# Side-chain swaps in a minibinder against cytochrome b562

The target was cytochrome b562 from Marinomonas.

Target sequence: MKKSLFAAAIMSMVCSSTVFAHGSCDTELHGYMINIKDEMRAMSSDVKAGDSQSAVGHVEALITYFEKSRSEVPHKFNHDGLKGEELKIQTAEYQKVVDSTITILKDLEGALQSGDSSKVRELFGAIGEQRNLGHSSFKDC

Starting binder sequence: SAREMLRRGGSPRAQELLEALQEYEDTDGLDPEADRRATRALKRAAPELSIADEILVMAAMDGIV

Structure prediction before any mutation:
Amino acid sequence: MKKSLFAAAIMSMVCSSTVFAHGSCDTELHGYMINIKDEMRAMSSDVKAGDSQSAVGHVEALITYFEKSRSEVPHKFNHDGLKGEELKIQTAEYQKVVDSTITILKDLEGALQSGDSSKVRELFGAIGEQRNLGHSSFKDC
Amino acid sequence: SAREMLRRGGSPRAQELLEALQEYEDTDGLDPEADRRATRALKRAAPELSIADEILVMAAMDGIV
């Protein structure tokens, strides 16, 4: 039998069973997104209870998880086979969205500490826009 | 839960957001159009929501990035 038949079979098995299946979303970034979701829920509870100091603590945790997320590579980049210049451009765009989100979160910390409810609502609107941009640009799972 | 809170809300904007959130979840958060509709519906409903409830809806939409 020709070596090309073994290569085709190996590629088929690798593509279908080992590299990316449903387990490909088991990334460090995915773990950070779960942590961010949990911190958001805890912050909601604190805001409802009027516990601004605890809510600020959750904003600080959000900033930390976004800082950790900054150095990760979205699963979509590997899935789309991005290489070279395209990978470099998309990585910079991802990091820009993360950096903008961190800036908004730092402003949110200040607004929560000052009790500026109008500003808090405005900043959550901005976070929502960053979420939509990030999901549409970089999320595939 | 965010859906339970919205269901109790009773307003047209709260029901629009509930429907958009259900569609978002039906697509596992992977349909960009469903995500845009949910994001817009949240923005439209936000003035009627407490800040805590707005945060809760955002958490249900997989938070941020």
């Amino acid at each position: 039998m020709k070596k090309s038949l073994f290569a085709a079979a190996i590629m088929s098995m690798v593509c279908s069973s080992t590299v990316f299946a449903h387990g490909s979303c088991d990334t460090e970034l995915h773990g950070y997104m779960i942590n961010i979701k949990d911190e958001m829920r805890a912050m909601s509870s604190d805001v409802k209870a009027g516990d601004s100091q605890s809510a600020v603590g959750h904003v600080e945790a959000l900033i930390t998880y976004f800082e950790k997320s900054r150095s990760e590579v979205p699963h979509k980049f590997n899935h789309d086979g991005l290489k070279g210049e395209e990978l470099k451009i998309q990585t910079a765009e991802y990091q820009k969205v993360v950096d903008s989100t961190i800036t908004i979160l730092k402003d949110l910390e200040g607004a929560l500490q000052s009790g500026d409810s109008s500003k808090v609502r405005e900043l959550f609107g901005a976070i929502g826009e960053q979420r939509n941009l990030g999901h549409s640009s970089f999320k595939d799972c | 839960s965010a859906r339970e809170m919205l269901r109790r809300g009773g307003s047209p904007r709260a029901q629009e957001l509930l429907e958009a959130l259900q569609e978002y979840e039906d697509t596992d958060g992977l349909d960009p159009e469903a995500d845009r509709r949910a994001t817009r519906a949240l923005k439209r409903a936000a003035p009627e929501l407490s800040i805590a409830d707005e945060i809760l809806v955002m958490a249900a939409m997989d938070g941020i990035v």

All structures and outcomes described here were computed rather than measured.

## T39A/I51E/M58E/M61N

In the starting binder, which served as the template, Thr39 and the Met61 backbone hydrogen-bonded to target Arg131. Ile51 lay against target Val47, Ser117 and Val120, and Met58 against target Met40, Phe124, Ile127 and Gly128. After T39A/I51E/M58E/M61N, the binder was predicted to bind far more loosely. No reliable complex emerged, plausibly because two carboxylates faced largely nonpolar surfaces.

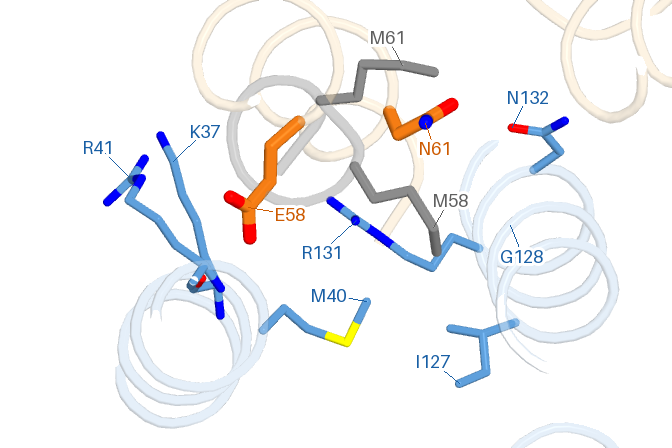
M58E/M61N near target Met40, Ile127 and Arg131, with old side chains gray, new ones orange and target residues blue. Here and below, any dashes link polar atoms that lie close in one sampled model; the discussion ignores those that don't recur across predictions.

## E54W/L56A/M61R/I64M

Binder Glu54 formed a salt bridge with target Arg121, and Leu56 grazed target Arg41 and Ser44. Met61 and Ile64 met target Arg131, with Ile64 also reaching target Phe66. E54W/L56A/M61R/I64M was strongly unfavorable for predicted binding. The variant could not be placed confidently, and repulsion between its Arg61 and target Arg131 may have contributed.

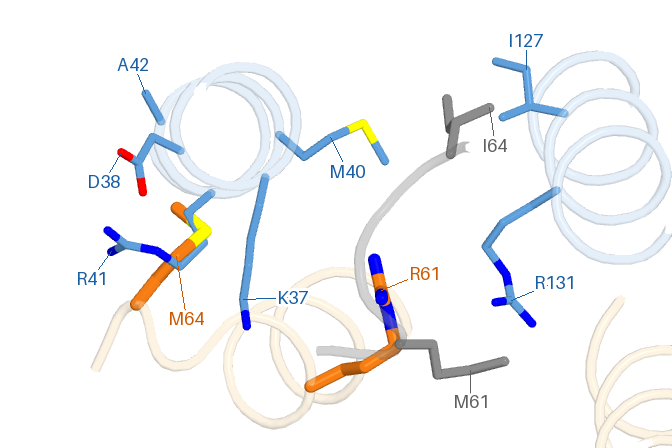
I64M/M61R, overlaid on the template's pose near target Met40 and Arg131.

## R8D/D62G

Binder Arg8 had no lasting target contact, while Asp62 formed a salt bridge with target Lys139. With R8D/D62G, the binder was expected to bind much more avidly, and it became the template. Gly62 only brushed target His135, and binder Asp35 lost its hydrogen bond to target Asn132, so the contacts did not explain the gain. Glycine may have let the tail settle more comfortably, but neither swap was tested alone.

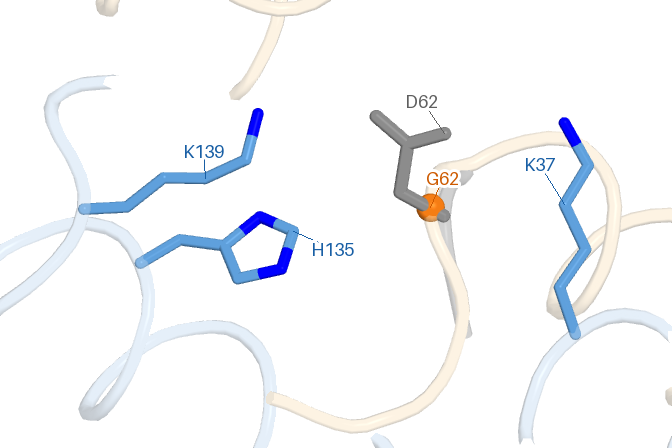
D62G beside target Lys37, His135 and Lys139.

## L30A/S50A/L56Y/M61G

Binder Leu30 rested on target Cys141 and Met61 on target Arg131. Ser50 skimmed target Arg121, as Leu56 did target Arg41 and Ser44. After L30A/S50A/L56Y/M61G, modelled binding was far looser. The binding mode was uncertain; glycine at 61 may have both removed packing and destabilized the binder's fourth helix.

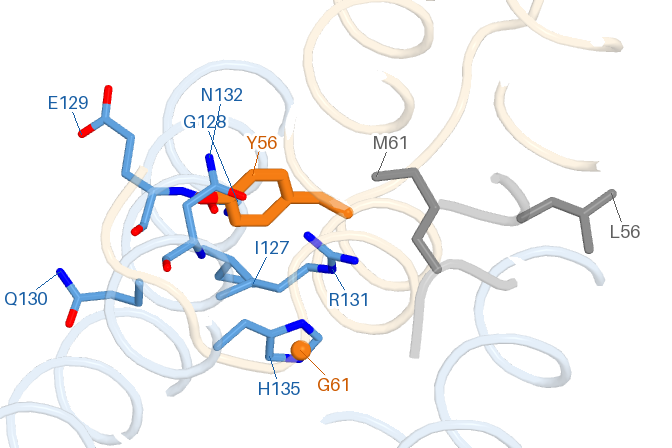
L56Y/M61G, superposed on the template's pose, with target Ile127, Arg131 and His135.

## T39E/G62D

Binder Thr39 hydrogen-bonded to target Arg131 and Asn132, and Gly62 lightly touched target His135. T39E/G62D was computed to be highly unfavorable for binding. No dependable structure resulted. Restoring Asp62 may have undone the earlier gain, or glutamate may have been too long for the polar site at 39.

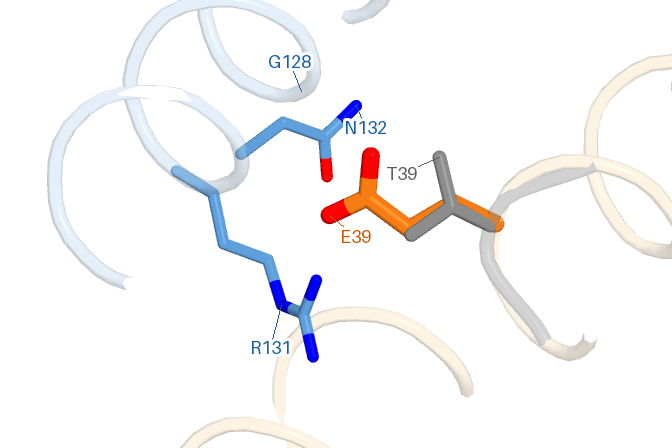
T39E, overlaid on the template's pose beside target Gly128, Arg131 and Asn132.

## L30G/M58E/M61N/G63M

Binder Leu30 contacted target Cys141, and Met58 covered target Met40, Phe124 and Ile127. Met61 engaged target Arg131, which Gly63 scarcely reached. With L30G/M58E/M61N/G63M, the binder was predicted to bind far less avidly. Its placement was unresolved, as with the earlier variant carrying M58E/M61N, suggesting that polar side chains were poor substitutes for one or both methionines.

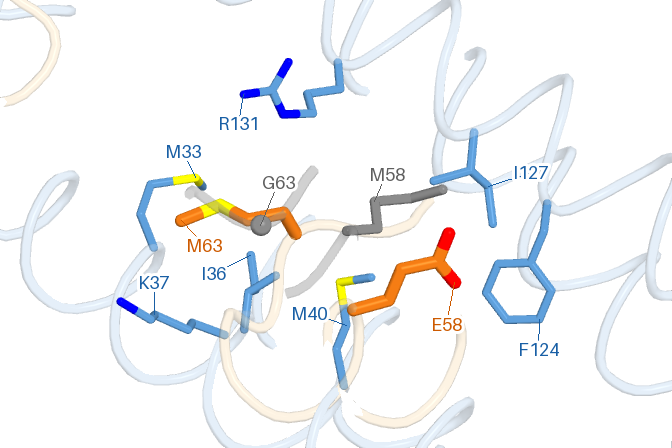
G63M/M58E, laid onto the template's pose near target Met40, Phe124 and Ile127.

## A46Q/L49W/S50Q/V65L

The backbones of binder Ala46 and Leu49 hydrogen-bonded to target Arg121, which Ser50 grazed, and Val65 sat against target Met33. After A46Q/L49W/S50Q/V65L, binding was expected to be much looser. Without a trustworthy complex the cause remained unclear, although larger side chains may have crowded the turn that held target Arg121.

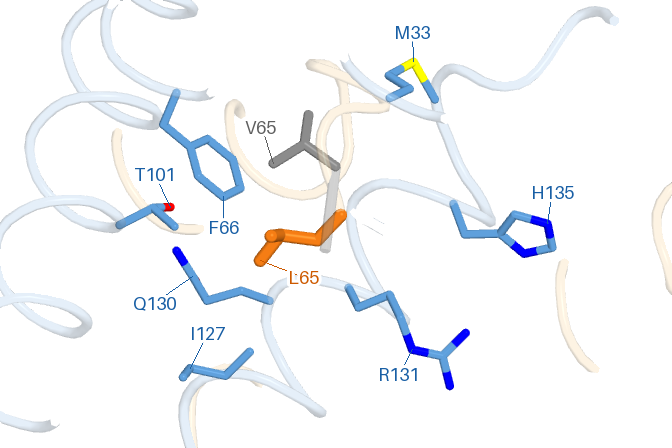
V65L with target Met33, Phe66 and Arg131.

## I51M/L56F

Binder Ile51 nestled among target Val47, Ser117, Val120 and Arg121, while Leu56 made glancing contact with target Arg41 and Ser44. I51M/L56F was strongly unfavorable for modelled binding. Met51 kept the old partners except Arg121, and Phe56 leaned on target Arg41. Binder Leu30 and Asp35 gained packing against target Asp140 and His135, respectively. These modest changes did not explain so large a loss, though rigid, branched isoleucine may have fitted better than flexible methionine.

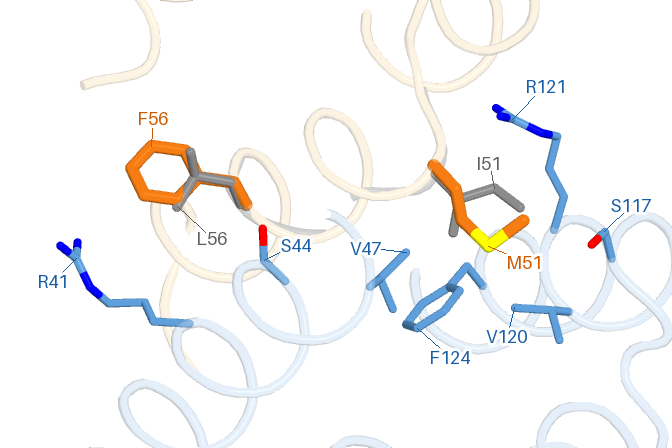
I51M/L56F with target Arg41, Val47, Val120 and Arg121.

## G9I/T39N

Binder Gly9 made no persistent target contact, and Thr39 hydrogen-bonded to target Arg131 and Asn132. With G9I/T39N, the binder was predicted to bind less avidly. Asn39 retained the bond to Arg131 but only rested against Asn132, while binder Asp35 and Ile51 gained packing with target His135 and Phe124, respectively. Either the missing hydrogen bond or strain from replacing a glycine could have been responsible.

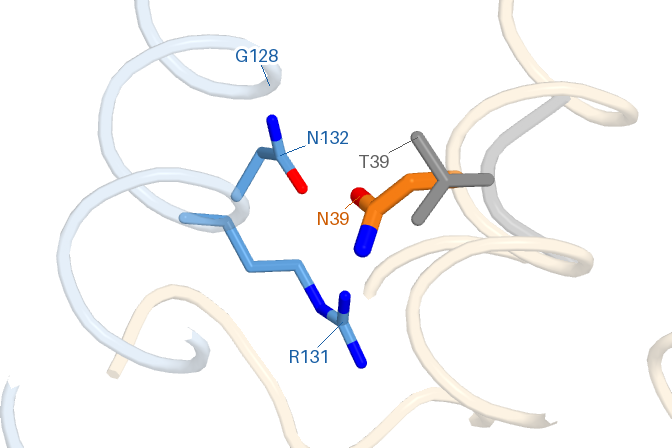
T39N beside target Gly128, Arg131 and Asn132.

## A46D/S50D/A52L/M58N

Binder Ala46 and Ser50 adjoined target Arg121. Ala52 made a backbone hydrogen bond to target Ser44 and fitted against target Val47 and Lys48, while Met58 covered target Met40, Phe124 and Ile127. After A46D/S50D/A52L/M58N, computed binding was far weaker. No clear arrangement was found. Leucine may have overfilled the space at 52, and asparagine probably could not replace methionine's nonpolar reach.

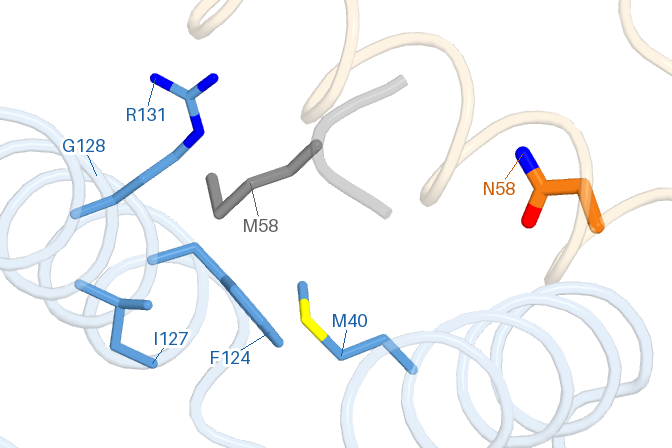
M58N, superposed on the template's pose near target Met40, Phe124 and Ile127.

## I51E/L56E

Binder Ile51 occupied the patch around target Val47 and Val120, and Leu56 just reached target Arg41 and Ser44. I51E/L56E was predicted to be very unfavorable for binding. The complex could not be modelled reliably. Although both positions lay near target arginines, the cost of burying charge at 51 probably outweighed any attraction.

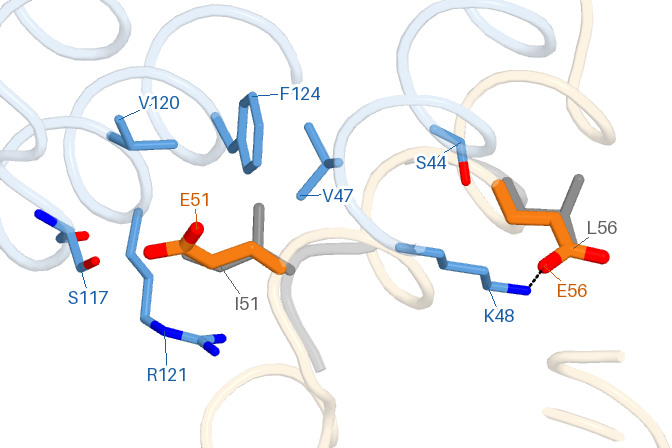
I51E/L56E with target Ser44, Val47, Val120 and Arg121.

## L18A/A38L/T39N/E54L

Binder Leu18 and Ala38 lacked stable target contacts. Thr39 hydrogen-bonded to target Arg131 and Asn132, and Glu54 paired with target Arg121. With L18A/A38L/T39N/E54L, the binder was expected to bind more avidly, and this variant became the template.

Here Asn39 kept both hydrogen bonds, while Leu38 grazed target Arg131 and Leu54 target Phe124. Binder Tyr24 gained a hydrogen bond to target Arg131, Ile55 reached target Met43 and Ile64 reached target Val98, although Met58 left target Met40. A small resettling of the interface may have outweighed the lost salt bridge, but no single swap could be credited.

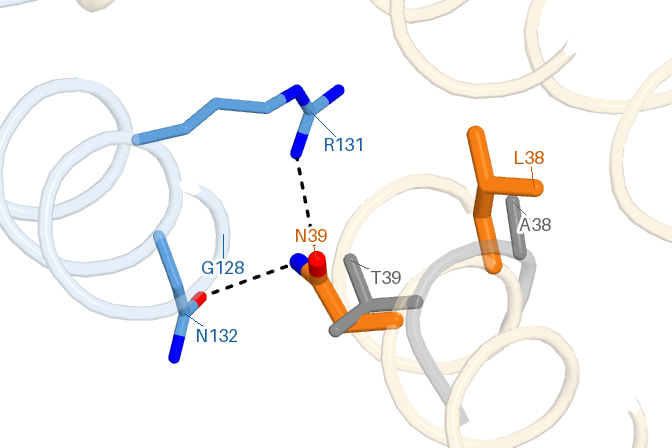
T39N/A38L beside target Gly128, Arg131 and Asn132.

## L30G/D35E/K43E/G63M

Binder Leu30 touched target Cys141, Asp35 and Lys43 formed salt bridges with target Arg131 and Glu129, respectively, and the Gly63 backbone bonded to target His135. After L30G/D35E/K43E/G63M, the binder was predicted to bind more loosely. Glu35 preserved its salt bridge, but Gly30 and Glu43 had no lasting partners. Met63 added packing against target Ile36, Met40, Phe66, Ile127 and Arg131, which apparently did not offset those losses or the like charge placed near target Glu129.

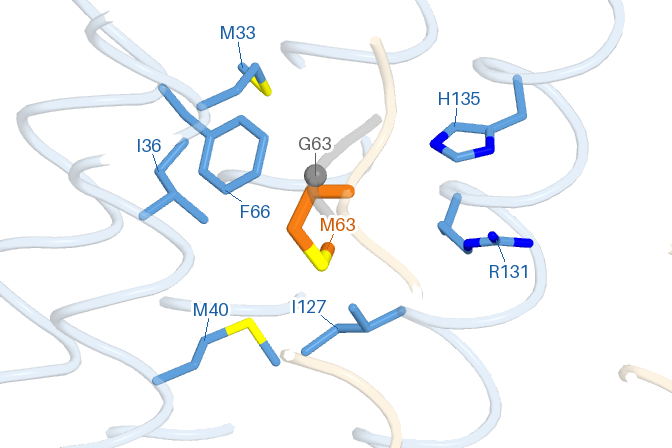
G63M among target Ile36, Met40, Phe66, Ile127 and Arg131.

## I51E/A52F/M61A/V65W

Binder Ile51 and Ala52 both met target Val47, Met61 lay along target Arg131, and Val65 contacted target Leu29, Met33 and Phe138. I51E/A52F/M61A/V65W was highly unfavorable for computed binding. No convincing binding mode appeared, as with the earlier Glu51 variants. Buried charge was again a plausible cause, as were bulky rings at sites that had held small residues.

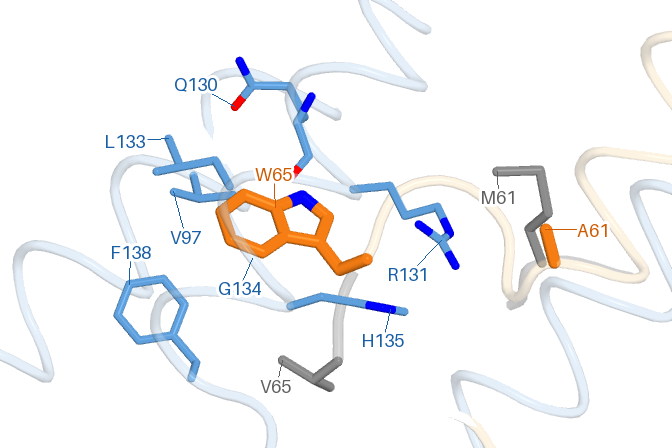
V65W/M61A, overlaid on the template's pose near target Arg131, His135 and Phe138.

## I55F/G63L

Binder Ile55 sat among target Met40, Met43, Ser44, Val47 and Phe124, and the Gly63 backbone bonded to target His135. With I55F/G63L, the binder was modelled to bind far less avidly. Phe55 lay against target Ser44, Ser45 and Lys48, and Leu63 merely brushed target Lys37. Binder Leu54 gained packing with target Arg121 and Phe124, but Met58 lost target Ile127, and Ile64 lost target Met33 and Val98. The ring may have been too large for the isoleucine's pocket, displacing the binder.

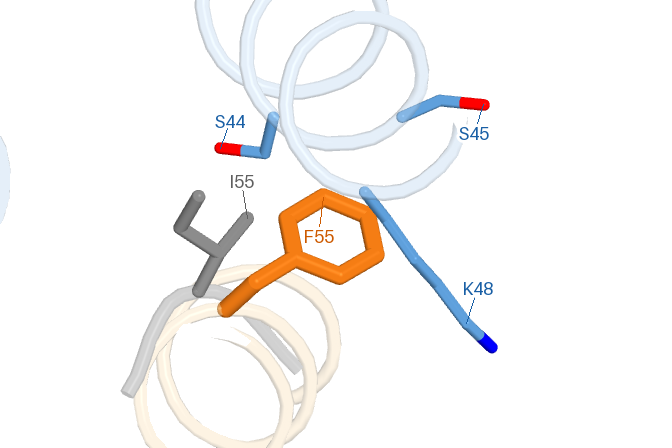
I55F near target Ser44, Ser45 and Lys48, with the template laid onto the variant's pose.

## R3E/E25D/L30G/D35E

Binder Arg3 and Glu25 had no consistent target partners, Leu30 touched target Cys141, and Asp35 engaged target Arg131 and His135. After R3E/E25D/L30G/D35E, binding was expected to be looser. Glu35 kept those interactions and the Gly62 backbone gained a bond to target Arg131, but Gly30 lost contact and Ile64 left target Val98. Every variant carrying L30G fared worse, consistent with a useful role for leucine, although that swap was never isolated.

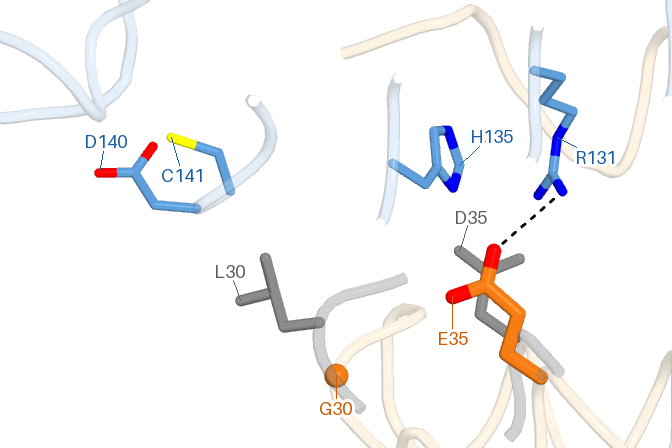
D35E/L30G with target Arg131, His135, Asp140 and Cys141.

## R8D/L18A/A38L/T39N/E54L/D62G

The best design combined R8D/D62G with L18A/A38L/T39N/E54L. Its interface was modelled with confidence, and its predicted binding was far better than that of the starting binder.

Final binder sequence: SAREMLRDGGSPRAQELAEALQEYEDTDGLDPEADRRLNRALKRAAPELSIADLILVMAAMGGIV

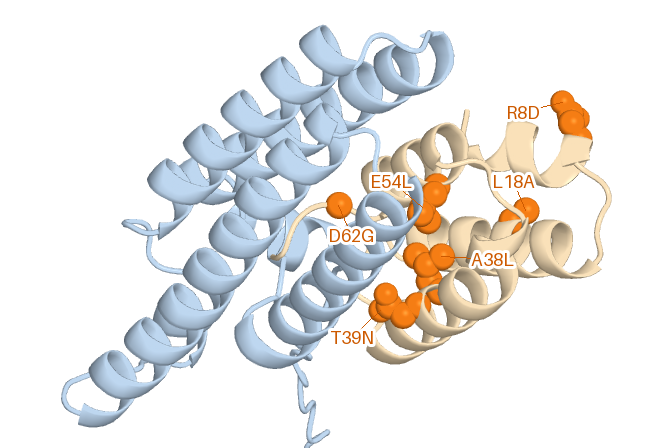
The final complex, with the target pale blue, the binder pale orange and side chains that differ from the start as orange spheres.

The predictions favored a closely fitted nonpolar face on the binder's fourth helix. Branched Ile51 and small Ala52 met target Val47, Ile55 sat between target Met40 and Phe124, Met58 covered target Phe124 and Ile127, and Met61 lay along target Arg131. In the tail, they favored glycines at 62 and 63, followed by aliphatic Ile64 and Val65 around target Met33.

The preferred polar contacts centered on target Arg131, held by binder Tyr24, Asp35 and Asn39. Binder Lys43 supplied a positive charge for target Glu129, and the backbone at 46 and 49 held target Arg121, whose salt bridge to position 54 was dispensable. With the caveat that swaps always came in groups, the predictions argued against charged or polar residues at binder positions 51, 58 and 61, extra bulk at 52, 55, 63 and 65, charge reversal at 43, and truncation of Leu30.